Tuning a minibinder against a bacterial GrpB family protein

The target is a GrpB family protein from bacteria, with this sequence: MRRIDVVDYRPEWPNEYRHEEGRLTSTLGECLVAVHHIGSTSVPGLAAKPVIDILLEVRDLEELDTYDSAMARLGYEVMGEFGIERRRFYRKGGDQRTHHVHAFPAGDEHVTRHLAFRDYLIAHPEVADEYDRLKRKIADEYRTDSDGYCGAKNDFVVHHEYLALAWFSNRTHTL

The starting minibinder has this sequence: LPKPLKKLSSWHELKAFAREYVKQAKEAGVPYDEARDEIIRNWDLRMDDIDSVQDMIKKLYKE

Modelled complex:
Amino acid sequence: MRRIDVVDYRPEWPNEYRHEEGRLTSTLGECLVAVHHIGSTSVPGLAAKPVIDILLEVRDLEELDTYDSAMARLGYEVMGEFGIERRRFYRKGGDQRTHHVHAFPAGDEHVTRHLAFRDYLIAHPEVADEYDRLKRKIADEYRTDSDGYCGAKNDFVVHHEYLALAWFSNRTHTL
Amino acid sequence: LPKPLKKLSSWHELKAFAREYVKQAKEAGVPYDEARDEIIRNWDLRMDDIDSVQDMIKKLYKE
């Protein structure tokens, strides 16, 4: 059974992301339109599971599929859609997970969804602090109960993701 | 096999759907990977939940 491993924010996470960004960029060449650091490790000061989430925008998913062997040589397990249409999911580190890579066609709504949540938390430190406290409390309470952990944080995440999308849309519109 | 009217965002709704889906999928001989993907397709998944959702589904297949 996988234990919940939520740790204090690590200042080295941005550098770990940039190192992997460099490897992905070198490997995927012109197929890659953009690379983003997403998820809780992308929000300074926020406690997180120590897994770097990376979002790729690619010009063509079928072209991306021709790189499966190259992704495997970087240490990624190639997971296909893994239930989300028009996604490619890759994961690295086996049971000691280190990276998740999620690729979508450039401009896909999933790109906006995850960037909005990240940027919202960065722009609203009071919300990020509330999320940090919630995660620490429930990670300690549900250390060997992944179901309990996910259930306890779900309402917070769903609520603030909705607000983040609205905030992100208005911010970009007024700028 | 069962299918919700909309994507699920409540953990309790996902868990209930997954439990019933797995029960019927096992009876129909549907492989774990195929059932996992369909359950996830009905979930409004956030990236940092993916391992937890997979673990939940694996547990249901062992029951």

Nothing here is measured in a lab: every structure is a computer prediction, and each effect is judged from the modelled interface.

The first step puts tyrosine in place of the binder's Asp48, a loop residue that forms a salt bridge with the target's Lys153. The result is a large predicted loss, so the starting design remains the running best. The variant cannot be placed reliably on the target. A bulky, neutral ring may be a poor substitute for a small acid here.

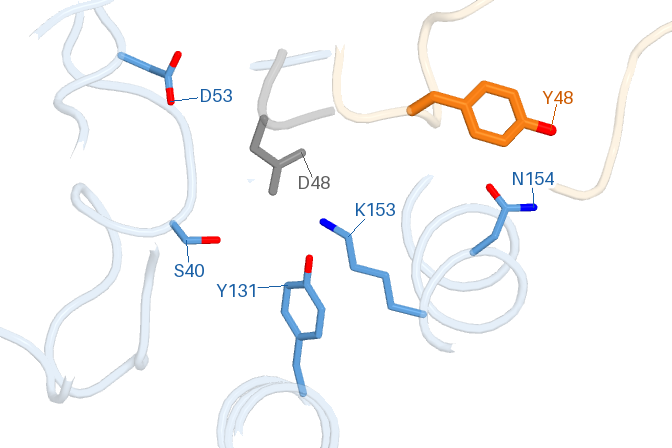
Tyrosine (orange) in place of binder Asp48 (gray), laid onto the earlier design's pose, with target Ser40, Asp53 and Lys153 in blue. These views use one predicted model apiece and draw its polar contacts as dashes; the text follows the consensus of the predictions, so the two can differ.

The next step tries glutamate in place of the same Asp48, the partner of target Lys153. This brings a predicted gain and becomes the running best. Glu48 lies against target Gly39 and hydrogen bonds to the backbone and side chain of Ser40, despite nearing the like charge of target Asp53. Its extra carbon probably lets the acid reach new partners. Binder Ile40, Met47 and Lys59 also pick up contacts, with target Ile84, His114 and Met1 respectively.

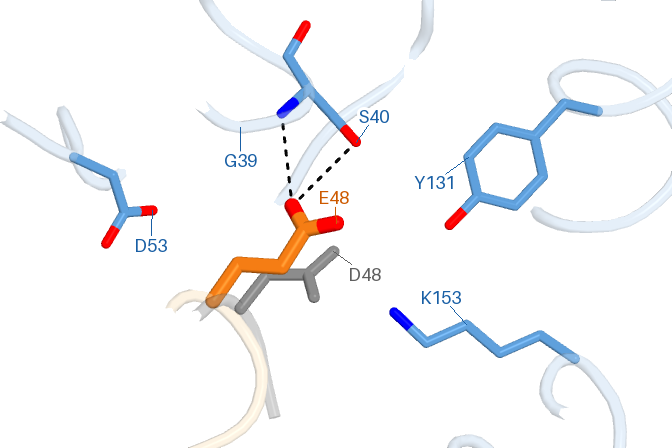
Glutamate in place of binder Asp48, with target Gly39, Ser40 and Asp53.

With Glu48 carried forward, leucine goes in place of the neighbouring Asp49, which pairs with target Lys153. A predicted loss follows. Leucine rests against target Lys153 and Asn154 but cannot form a salt bridge, and binder Asp44 and Leu45 lose their backbone hydrogen bonds to target Arg113. The charge pair may help hold the loop in position.

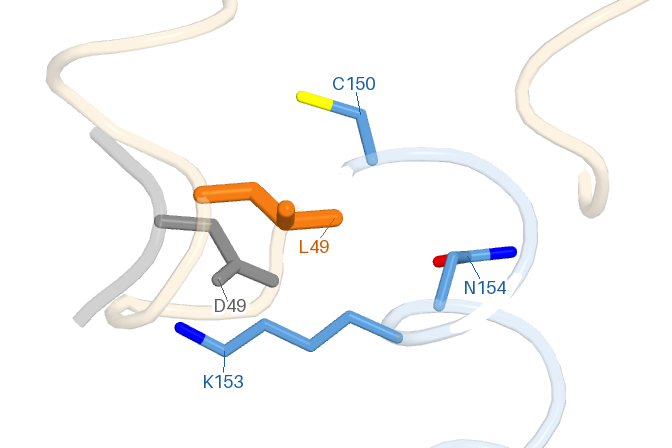
Leucine in place of binder Asp49, with target Lys153 and Asn154.

One step combines glutamate in place of Ile40, in the binder's second helix, with alanine in place of Ile50, in its third. Ile40 touches target Phe82, Gly83 and Ile84, while Ile50 touches target Phe82 and Phe89. Together they give a large predicted loss, with no trustworthy model of the complex. Adding charge and removing bulk could each spoil this hydrophobic patch, but their effects cannot be separated.

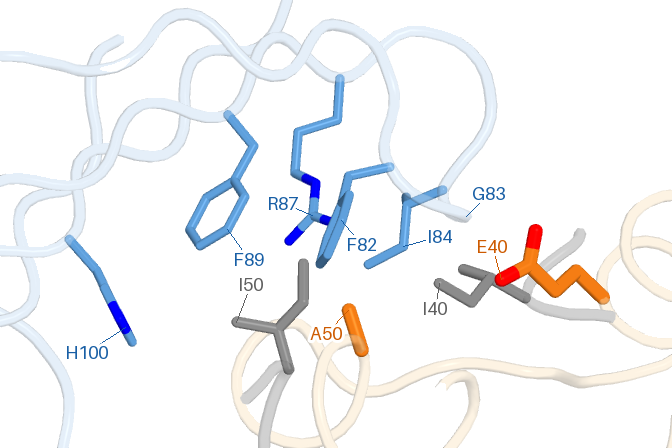
Glutamate and alanine in place of binder Ile40 and Ile50, with target Phe82, Ile84 and Phe89.

In the binder's first helix, arginine goes in place of Lys15, which lies against target Asp147 and forms a salt bridge with it. The prediction is essentially unchanged, and lysine stays. Arginine makes the same charge pair, which likely explains the tie, although binder Glu48 also gains a salt bridge to target Lys153.

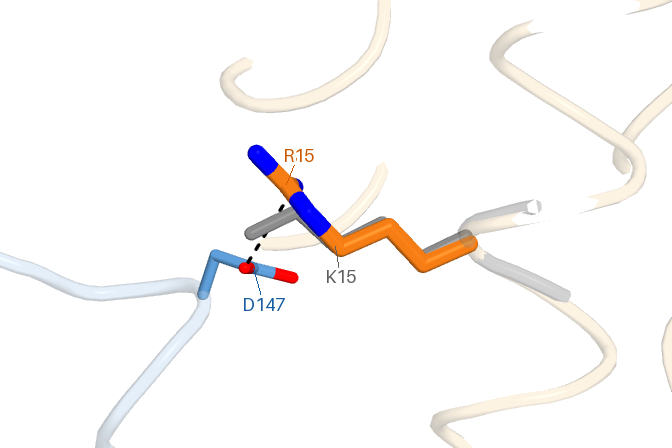
Arginine in place of binder Lys15, with target Asp147.

Glutamine in place of the same Lys15 removes the positive charge facing target Asp147. Again the prediction holds level, and the running best stands. Glutamine only grazes Asp147, suggesting that this salt bridge contributes little, as is common for charge pairs that compete with water.

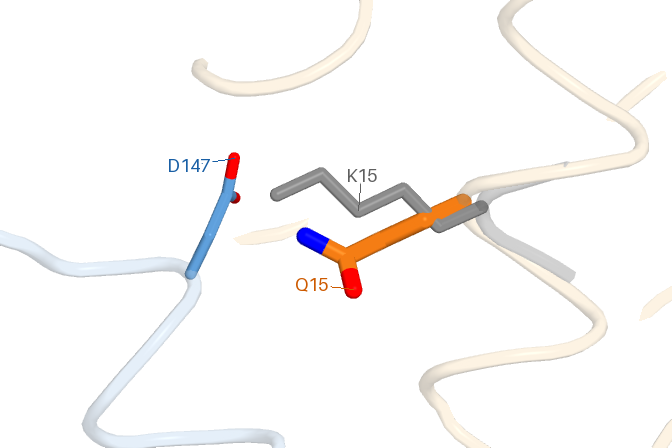
Glutamine in place of binder Lys15, with target Asp147.

Next the binder receives threonine in place of Asp37 and glycine in place of Arg46. Asp37, in the second helix, sits against target Phe82 and Gly83. Arg46, in the loop, touches target Val157, pairs with Glu161 and lies near the like-charged Arg113. The predicted loss is large. Thr37 only brushes target Gly83, and Gly46 hardly reaches the target. Thinner packing at either site could be responsible.

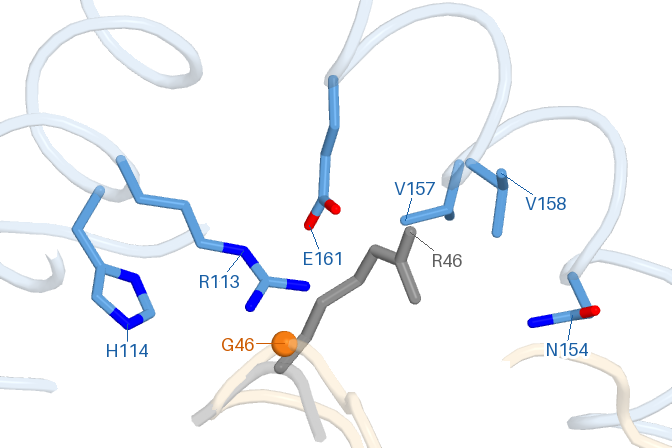
Glycine in place of binder Arg46, with target Arg113, Val157 and Glu161.

Another step puts isoleucine in place of binder Glu48, which contacts target Gly39 and Ser40, and glutamate in place of binder Asp49, which pairs with target Lys153. This produces a large predicted loss. Glu49 keeps the salt bridge, but Ile48 finds no lasting partner, and the loop's backbone bonds to target Arg113 disappear. Losing the acid at position 48 is a plausible cause, though neither mutation is tested alone.

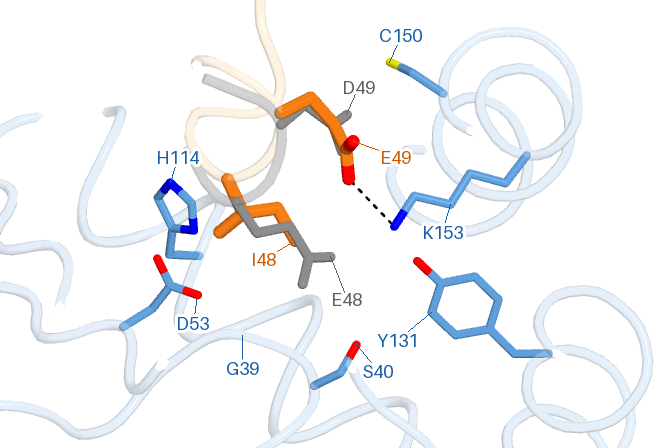
Isoleucine and glutamate in place of binder Glu48 and Asp49, with target Gly39, Ser40 and Lys153.

Leucine in place of binder Arg46 replaces the side chain that touches target Val157 and pairs with Glu161. The predicted effect is neutral, and arginine is retained. Leucine nestles against target Arg113, His114, Phe117 and Glu161, while the loop's backbone bonds to Arg113 are lost. Nonpolar packing and relief from charge repulsion seem to compensate for the missing polar contacts.

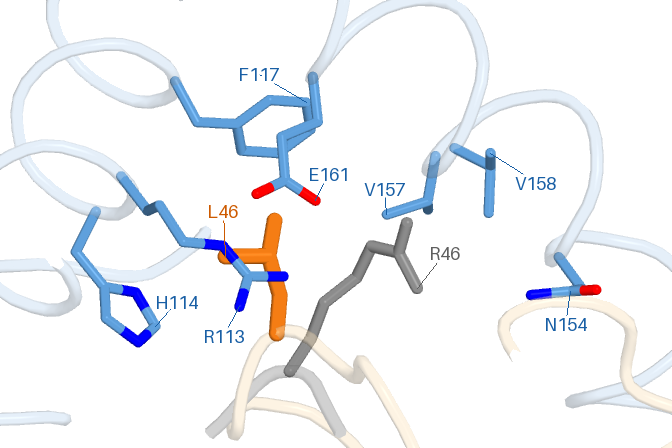
Leucine in place of binder Arg46, with target Arg113, His114, Phe117 and Glu161.

Lysine then goes in place of Trp11 in the binder's first helix. The tryptophan covers target Asp147, Cys150, Gly151 and Asn154, and hydrogen bonds to the backbone of Asp147. The mutation brings a predicted loss. Lysine retains only the Gly151 contact, probably because a slim, flexible chain cannot cover this surface as a broad ring does.

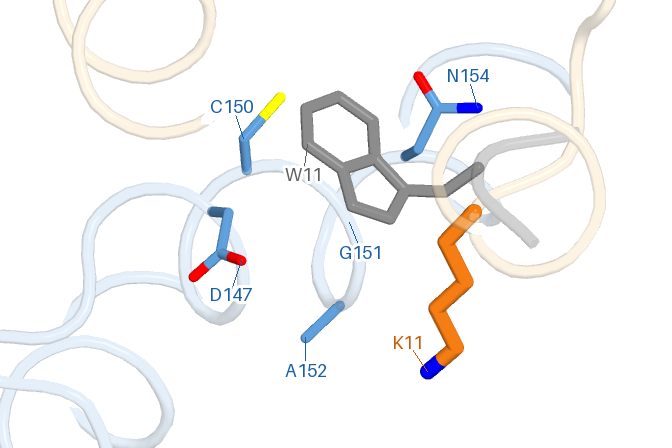
Lysine in place of binder Trp11, with target Asp147, Cys150, Gly151 and Asn154.

Back in the binder's loop, lysine goes in place of Leu45, whose backbone hydrogen bonds to target Arg113. The outcome is a predicted loss. Lys45 reaches target Val157, while binder Arg46 gives up both that residue and its salt bridge to target Glu161. The lysine may be displacing its positively charged neighbour.

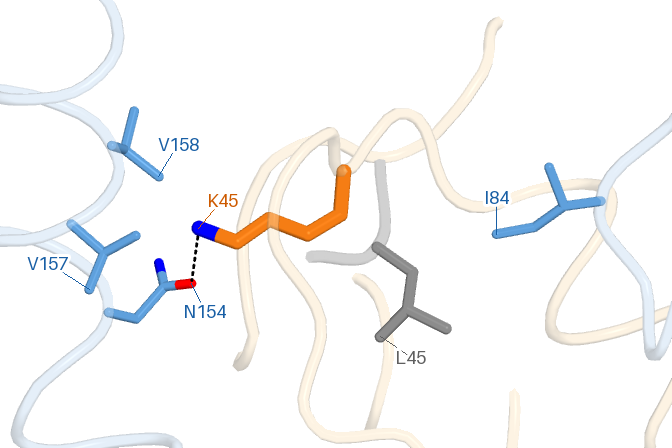
Lysine in place of binder Leu45, with target Asn154, Val157 and Val158.

The following step pairs asparagine in place of binder Ser9 with phenylalanine in place of binder Asp37. Ser9, in a loop, bonds through its backbone to target Asn154, and Asp37 touches target Phe82 and Gly83. A large predicted loss results. Asn9 preserves the backbone bond, but Phe37 contacts only Gly83, and binder Ile40 comes away from target Phe82 and Ile84. Crowding by the new ring is a reasonable guess, though Asn9 may share the blame.

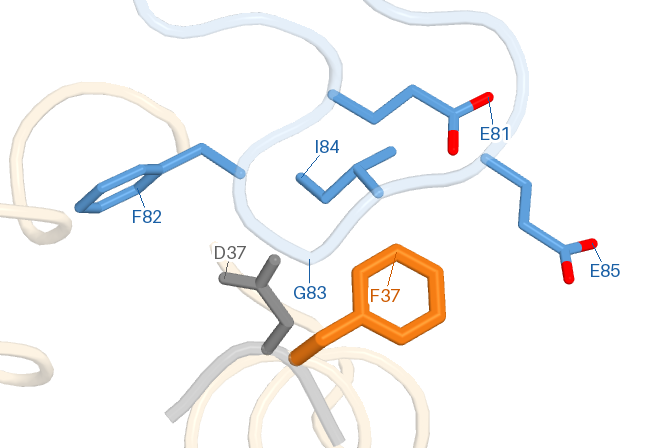
Phenylalanine in place of binder Asp37, with target Phe82, Gly83 and Ile84.

Isoleucine in place of Arg36 changes a residue of the binder's second helix that leans on target Phe82. This alone causes a large predicted loss. Isoleucine still touches Phe82, although binder Ile40 and Met47 lose contact with target Ile84. Arginine may suit the aromatic ring better than a short, branched chain does, but the contacts do not explain the size of the effect.

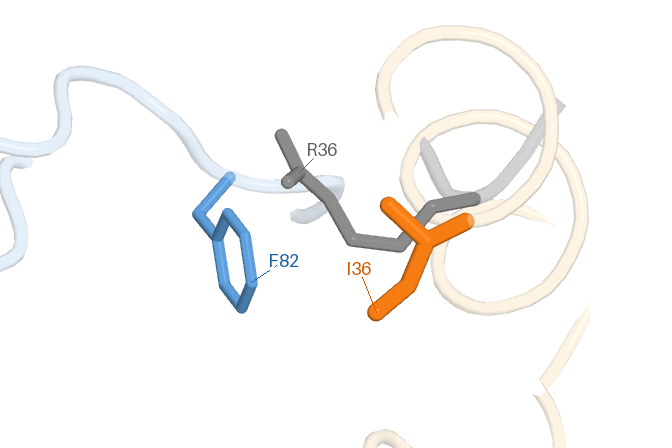
Isoleucine in place of binder Arg36, with target Phe82.

Tryptophan now goes in place of both Ile40 and Met47 in the binder. Ile40 sits on target Phe82, Gly83 and Ile84, while Met47 reaches from the loop in among target Ile38, Ile84, Arg87, His102, Phe104 and His114. The pair gives a large predicted loss, and no dependable binding arrangement emerges. One or both sites probably lack room for so large a ring.

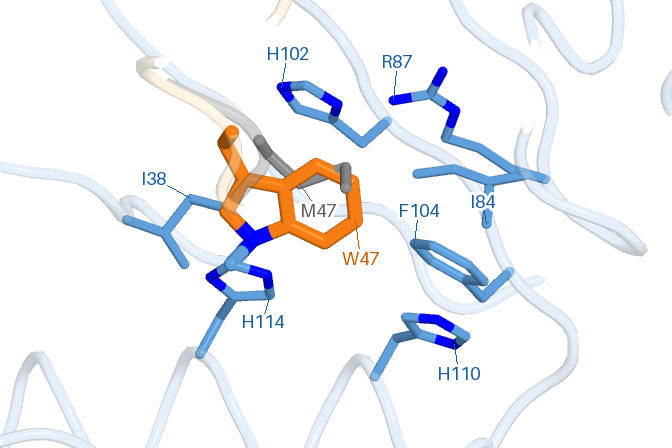
Tryptophan in place of binder Met47, with target His102, Phe104 and His114.

In the binder's third helix, glycine goes in place of Lys59, which touches target Met1. The prediction shows no real change, so lysine stays. Glycine makes no persistent contact, suggesting that this touch at the end of the target chain is dispensable.

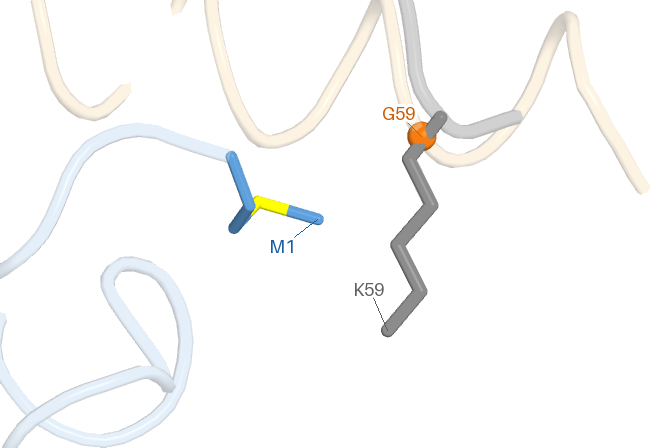
Glycine in place of binder Lys59, with target Met1.

Glycine in place of binder Leu45 removes the side chain from a residue that meets target Arg113 through its backbone. This yields a predicted gain, and Gly45 joins Glu48 in the running best. The glycine itself only skims Arg113. Binder Glu48 trades its hydrogen bonds with target Ser40 for one with His114 and escapes the like charge of Asp53, while binder Trp11 adds a backbone bond to target Asn154. Glycine's freedom to bend may let the loop settle more comfortably.

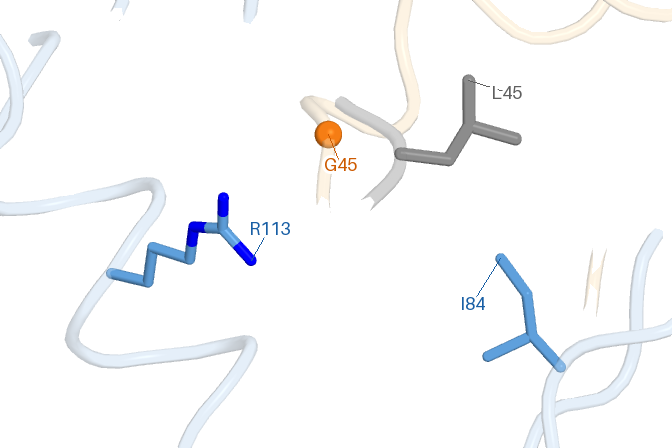
Glycine in place of binder Leu45, with target Ile84 and Arg113.

On that design, leucine goes in place of Met47 and glutamate in place of Gln54. Met47 now touches target Ile84, Arg87, His102 and His114. Gln54, in the third helix, rests on target Phe82 and hydrogen bonds to Arg91. The combination is a predicted gain and is kept. Leu47 fits against target His102, Phe104 and His114, and Glu54 holds on to Phe82 while forming a salt bridge with Arg91. A neater hydrophobic fit, the new charge pair or both could account for it.

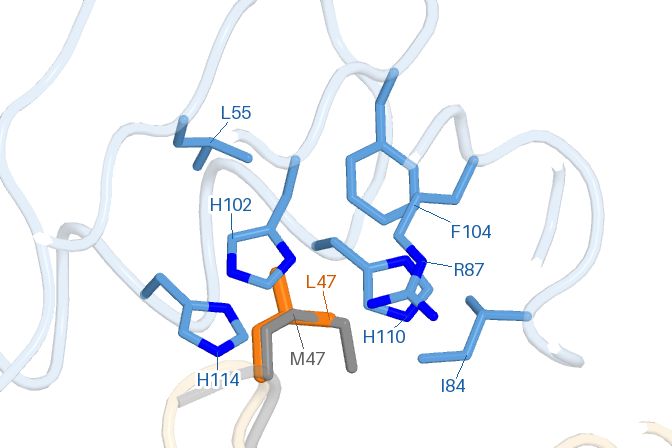
Leucine in place of binder Met47, with target His102, Phe104 and His114.

The overall best design carries Gly45, Leu47, Glu48 and Glu54. It shows a large predicted gain over the start, and its interface is modelled with confidence. Its sequence is: LPKPLKKLSSWHELKAFAREYVKQAKEAGVPYDEARDEIIRNWDGRLEDIDSVEDMIKKLYKE

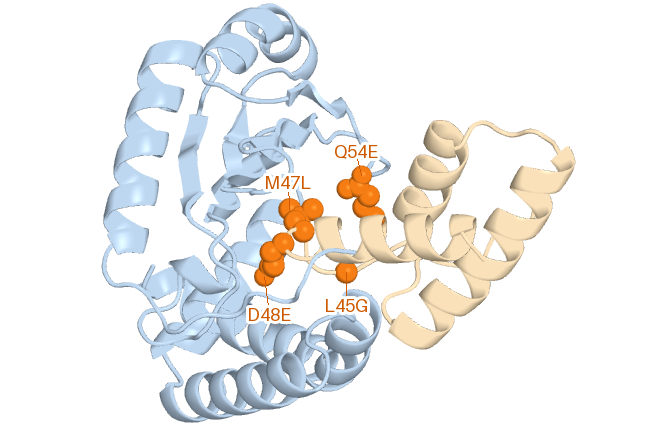
The whole final complex, with the target pale blue, the binder pale orange and the side chains that differ from the start as orange spheres.

Against this target, the predictions favor a closely fitted binder loop, with glycine rather than leucine or lysine at position 45 and a medium-sized hydrophobic residue at 47, facing target His102, Phe104 and His114. They favor acids next to these: glutamate at 48, beside target Gly39, and aspartate at 49, paired with target Lys153. Binder position 46 accepts either arginine or leucine.

Around the loop, the predictions favor keeping binder Arg36, Asp37, Ile40 and Ile50 gathered about target Phe82, although only Arg36 is tested alone. They also favor the broad ring of binder Trp11 over target Cys150 and Gly151. An acid at binder position 54 appears to suit target Arg91, but it shares its credit with Leu47. The binder's lysines at 15 and 59 seem to matter little. The changes to avoid, as modelled, are replacing the loop's acids with nonpolar or aromatic side chains and giving up Trp11 or Arg36. The paired mutations suggest, less firmly, avoiding added charge, cavities or oversized rings where the binder's hydrophobic side chains already fit.